Interviewer: The target is thioredoxin from Bacteroidota, with this sequence: MNVNKPVFSYIEFYEWTVQLVKNKQTSGEKQTENLIKFTELNLSRMKRLNKTTKLIPELENFVTTLKKPQVWYVITEAWCGDSAQNLPVIGEIAAAGNKIDLRVILRDENPELIEKYHTNGSKSIPKLIAFSEEGVELFTWGPRPKTAQDLVMDWKENPAGRDFEAFEKELHTWYTKDKTQTTQKEFLEILTNLKY

The starting minibinder is: MSLEEELRELIEEFFEEAKEDLRRFARNLIGGSEPTGILPLTLRVGDRSATVELPYRTPEDVKQIYAKAKYLLFRLFFHIERIIERHAREQ

Designer: Every structure and binding effect here is computed, not measured.

Interviewer: Binder R75 forms a salt bridge with target E92, rests against target N50 and hydrogen-bonds to the backbone of target N50 and T53. Is R75K likely to hurt the interaction?

Designer: No, it should help, and this design becomes the reference, the basis for further swaps. Lysine keeps the salt bridge and both kinds of contact with N50 but loses T53, so the contacts don't explain the gain.

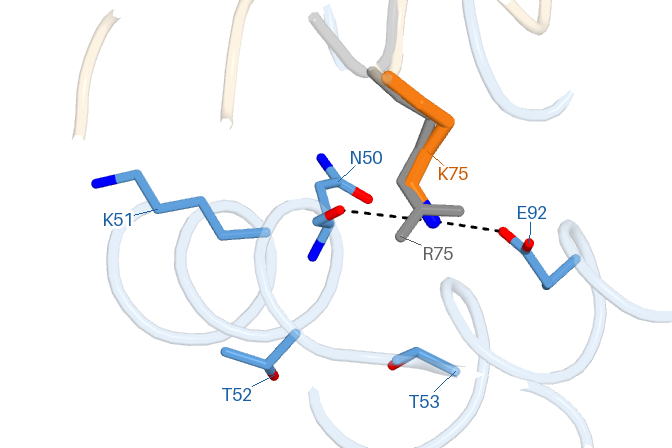
R75K beside target N50, T53 and E92, with the old side chain gray, the new one orange and target residues blue. These views use one predicted model apiece and draw its polar contacts as dashes; the text follows the consensus of the predictions, so the two can differ.

Interviewer: Binder E81 makes a salt bridge with target K47. What's E81R likely to do to binding?

Designer: It is predicted to diminish it greatly. No reliable bound structure emerges, but a positive charge facing K47 plausibly turns attraction into repulsion.

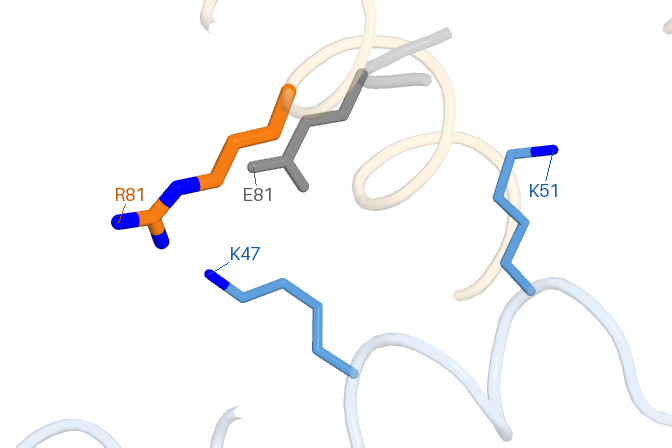
E81R with target K47 and K51.

Interviewer: Binder K75 engages target N50 and E92, while binder H79 lies against target K51. Does K75E+H79D lose affinity?

Designer: Yes, predicted affinity falls sharply, and the binder's placement is uncertain. Glutamate may repel E92, though the two swaps can't be judged separately.

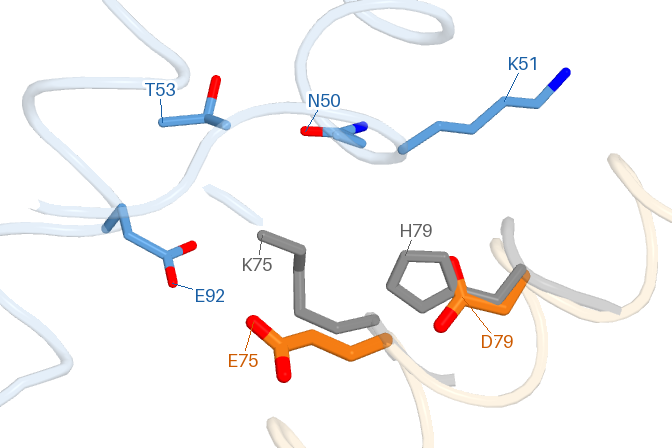
K75E+H79D laid onto the earlier design's pose, with target N50, K51, T53 and E92.

Interviewer: Binder K68 hydrogen-bonds to the backbone of target A95, and binder F78 nestles against target Y14, K47, N50 and K51. Does K68Q+F78Y leave binding intact?

Designer: No, it severely impairs predicted binding, leaving no trustworthy complex. Glutamine may miss the backbone bond, or tyrosine's added hydroxyl may crowd a snug site. Either could be responsible.

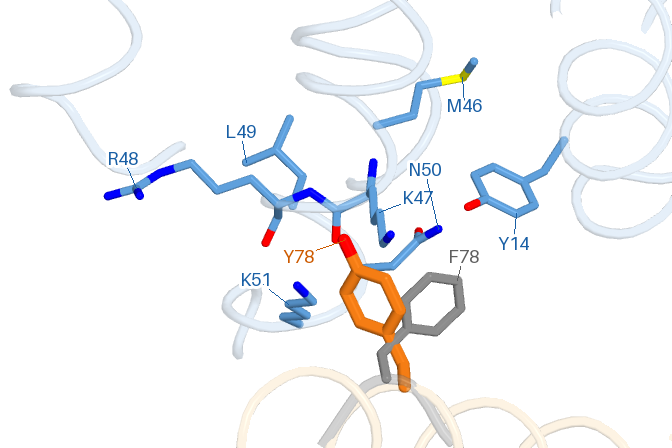
F78Y laid onto the earlier design's pose, near target Y14, K47, N50 and K51.

Interviewer: Binder Y71 sits against target I11, E92 and A95 and hydrogen-bonds to E92. Is Y71H likely to hurt?

Designer: Yes, it is expected to hurt badly. Its contacts can't be assigned, but the smaller, more polar ring probably covers I11 and A95 poorly.

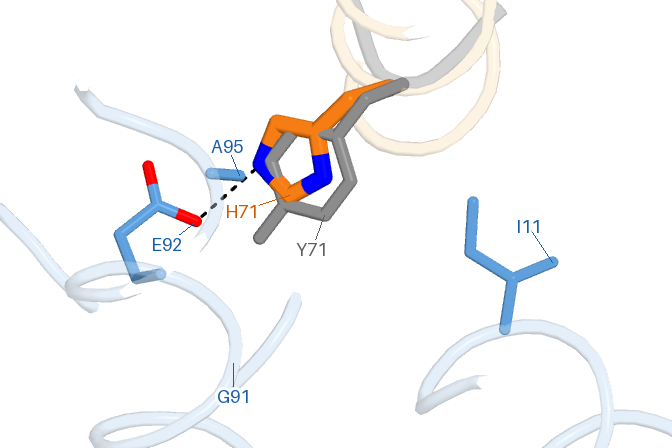
Y71H among target I11, G91, E92 and A95.

Interviewer: Binder L29 touches target N98, and binder Y71 covers target I11, E92 and A95. What's L29F+Y71R likely to do?

Designer: Greatly weaken predicted binding, again without a dependable pose. I suspect flexible, charged arginine is a poor substitute for the ring, though extra bulk at binder position 29 may contribute.

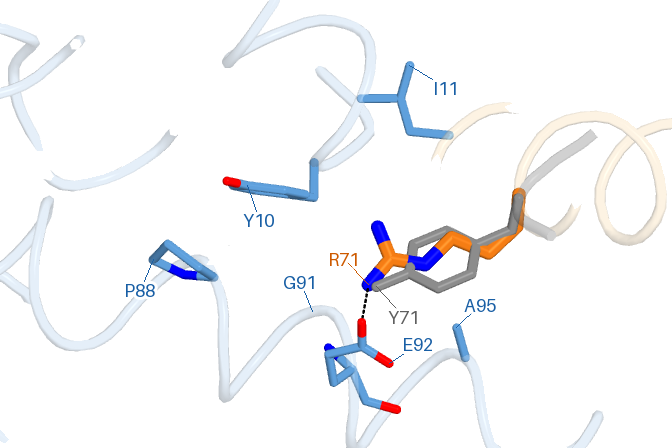
Y71R near target Y10, I11, E92 and A95.

Interviewer: Does L29A, which trims that side chain beside target N98, lose affinity?

Designer: No, it gains predicted affinity and joins R75K in the reference. Alanine only grazes N98, so the leucine contact seems dispensable. Why trimming it helps is unclear.

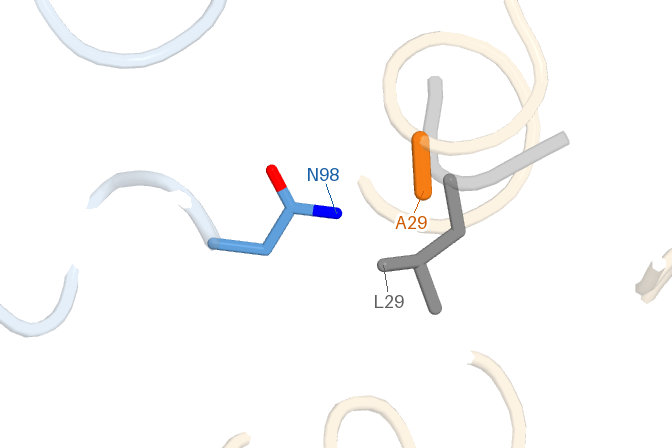
L29A beside target N98.

Interviewer: Binder R82 just brushes target K51. Does R82E leave binding intact?

Designer: Yes, and it is expected to improve it, so the reference takes it on. Glutamate lies against K51 and forms a salt bridge, and replacing like charges with opposite ones probably explains the gain. Elsewhere, binder E85 gives up its own bridge to K51, while binder K75 gains a hydrogen bond to the backbone of target T53.

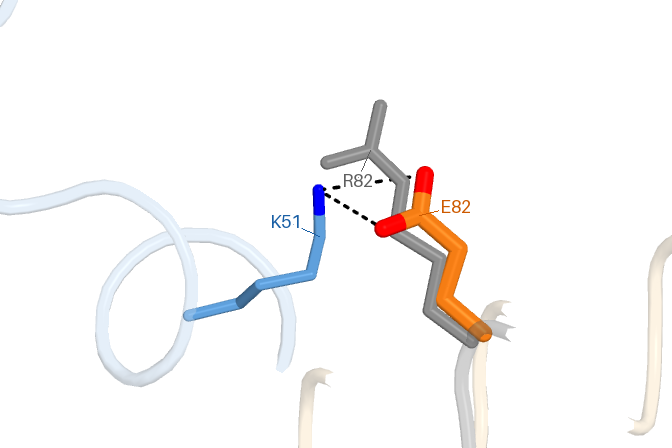
R82E beside target K51.

Interviewer: Binder R48, on a strand, has no lasting target contact, while binder Y71 offers both its ring and its hydrogen bond to target E92. Is R48Q+Y71F likely to hurt?

Designer: No, the predicted interaction stays about the same, and the reference stands. Q48 also makes no stable contact. F71 loses the hydrogen bond but covers target I11, G91, E92 and A95, suggesting that the ring matters more than the hydroxyl.

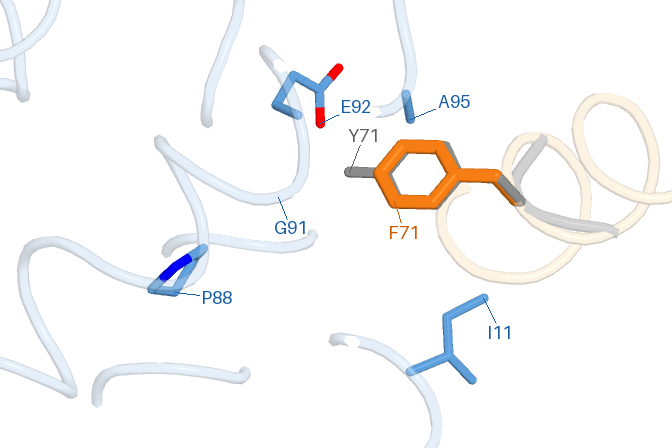
Y71F among target I11, G91, E92 and A95.

Interviewer: Binder E82 pairs with the charge of target K51. What's E82Q likely to do?

Designer: Diminish predicted binding. Glutamine still leans on K51, but without the salt bridge. Since the two side chains are similar in size, this points to the negative charge as the useful feature.

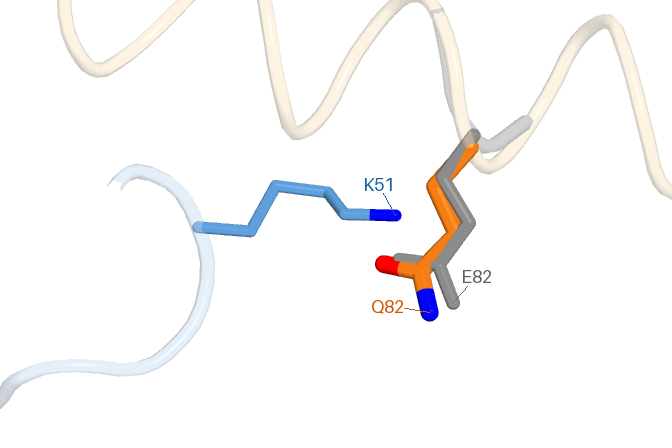
E82Q beside target K51.

Interviewer: Binder H79 rests on target K51 and, in this reference, hydrogen-bonds to its backbone. Does H79N lose affinity?

Designer: Yes, a loss is predicted. Asparagine hardly reaches K51 and the hydrogen bond disappears, probably because it lacks the reach and surface of the histidine ring.

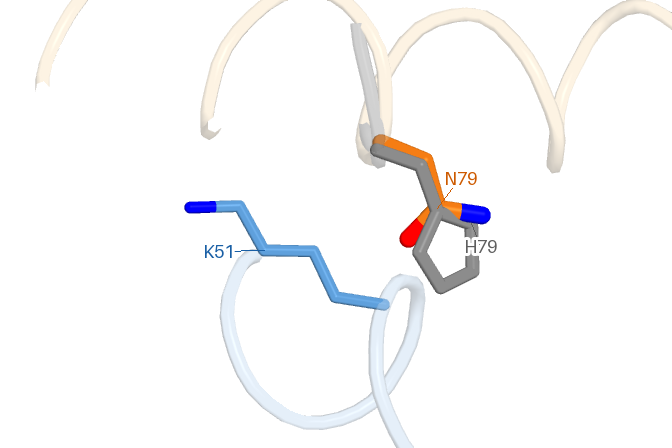
H79N beside target K51.

Interviewer: Binder K68 bonds to the backbone of target A95, while binder F77 has no consistent target contact. Does K68R+F77Q leave binding intact?

Designer: Yes, and it improves predicted binding, so both swaps enter the reference. Arginine keeps the A95 bond, Q77 stays out of steady contact, and binder F25 now also meets target A96. That added packing may help, but neither swap can take the credit alone.

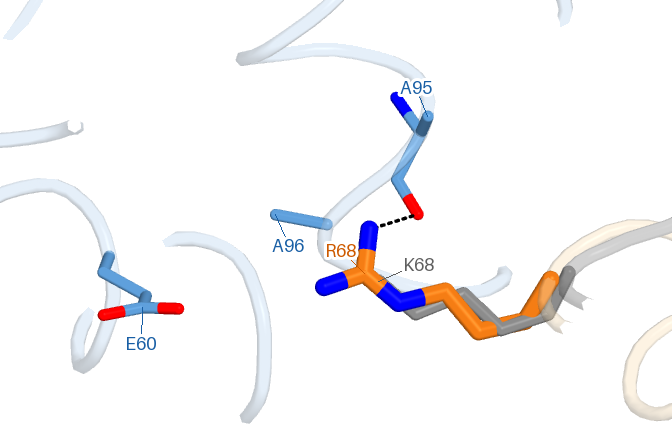
K68R with target E60, A95 and A96.

Interviewer: Binder R68 now supplies that hydrogen bond to target A95. Is R68W likely to hurt?

Designer: Yes, it is predicted to. Tryptophan lies against target A95 and A96 but loses the backbone bond, and the packing apparently doesn't make up for it.

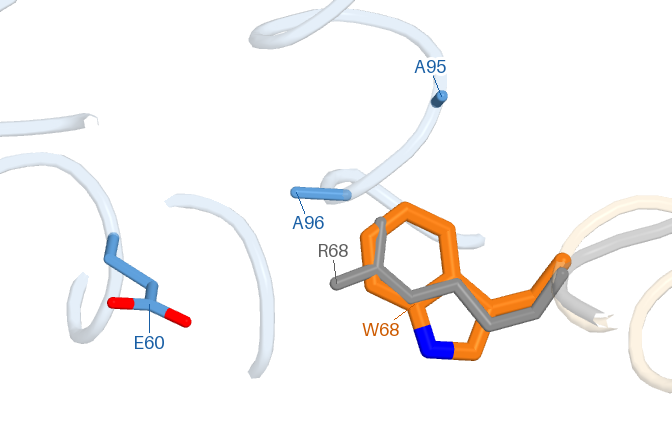
R68W with target E60, A95 and A96.

Interviewer: Binder Y71 covers target I11, E92 and A95 and hydrogen-bonds to E92, while binder H79 rests on target K51 and bonds to its backbone. What's Y71F+H79E likely to do?

Designer: Weaken predicted binding. F71 again keeps the ring packing without the hydrogen bond, while E79 makes no lasting target contact, despite a charge that could attract K51. Since Y71F was tolerated alongside R48Q, losing the histidine is the likelier cause, though this design doesn't isolate it.

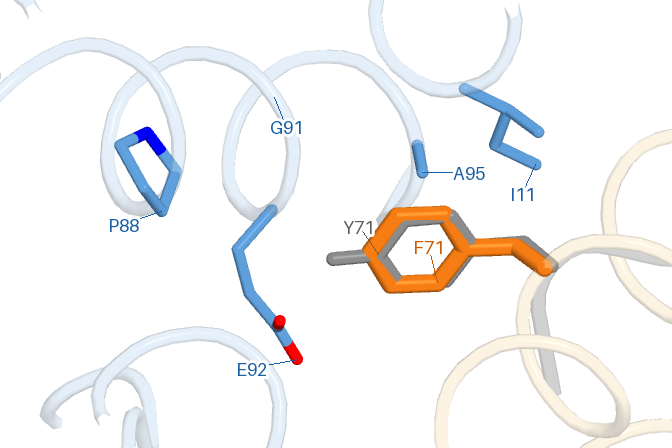
Y71F among target I11, G91, E92 and A95.

Interviewer: Back to binder R68 and its bond to the backbone of target A95. Does R68V lose affinity?

Designer: Yes, a large loss is predicted. Valine has no persistent contact with the target, presumably being too short either to bond like arginine or to pack like tryptophan. Binder F25 also loses its packing against target A96, and binder K75 its packing against target E92. Binder D21 is no longer near the like charge of target E60, but any relief seems outweighed.

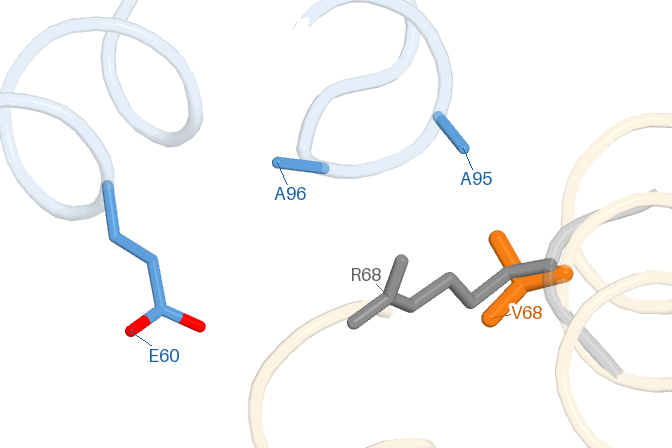
R68V with target E60, A95 and A96.

Interviewer: Which design comes out best overall?

Designer: The one carrying L29A+K68R+R75K+F77Q+R82E. It is predicted to bind far better than the start, and its interface is modelled with confidence. Its sequence is: MSLEEELRELIEEFFEEAKEDLRRFARNAIGGSEPTGILPLTLRVGDRSATVELPYRTPEDVKQIYARAKYLLFKLQFHIEEIIERHAREQ

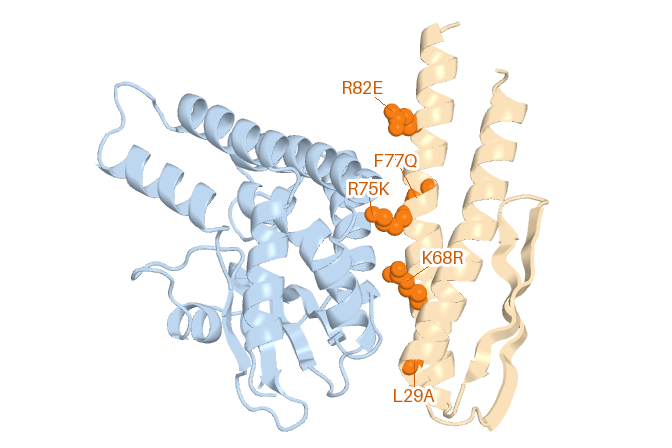
The whole final complex, with the target pale blue, the binder pale orange and the side chains that differ from the start as orange spheres.

Interviewer: So what does this target want from a binder?

Designer: The predictions favor an interface carried mainly by the binder's second helix, combining aromatic packing with matched charges. Binder Y71 covers target I11, E92 and A95, and phenylalanine seems an acceptable substitute. Binder F74 and F78 extend the packing over target Y10, Y14, K47 and N50, though neither is varied alone.

Around those rings, they favor binder K75 facing target E92, and binder E81 and E82 facing target K47 and K51. Histidine suits binder position 79, where it reaches the backbone of target K51, and a long hydrogen-bond donor, arginine or lysine, suits position 68, where it reaches that of target A95. On the binder's first helix, F25 lies over target A96, G97 and N98, while alanine does better than leucine at position 29.

They disfavor a positive charge at binder position 81 or 82, neutralizing 82, histidine at 71, asparagine at 79, and tryptophan or especially valine at 68. Arginine at 71, acidic side chains at 75 or 79, glutamine at 68, tyrosine at 78 and phenylalanine at 29 also warrant caution, though each appears only alongside another swap.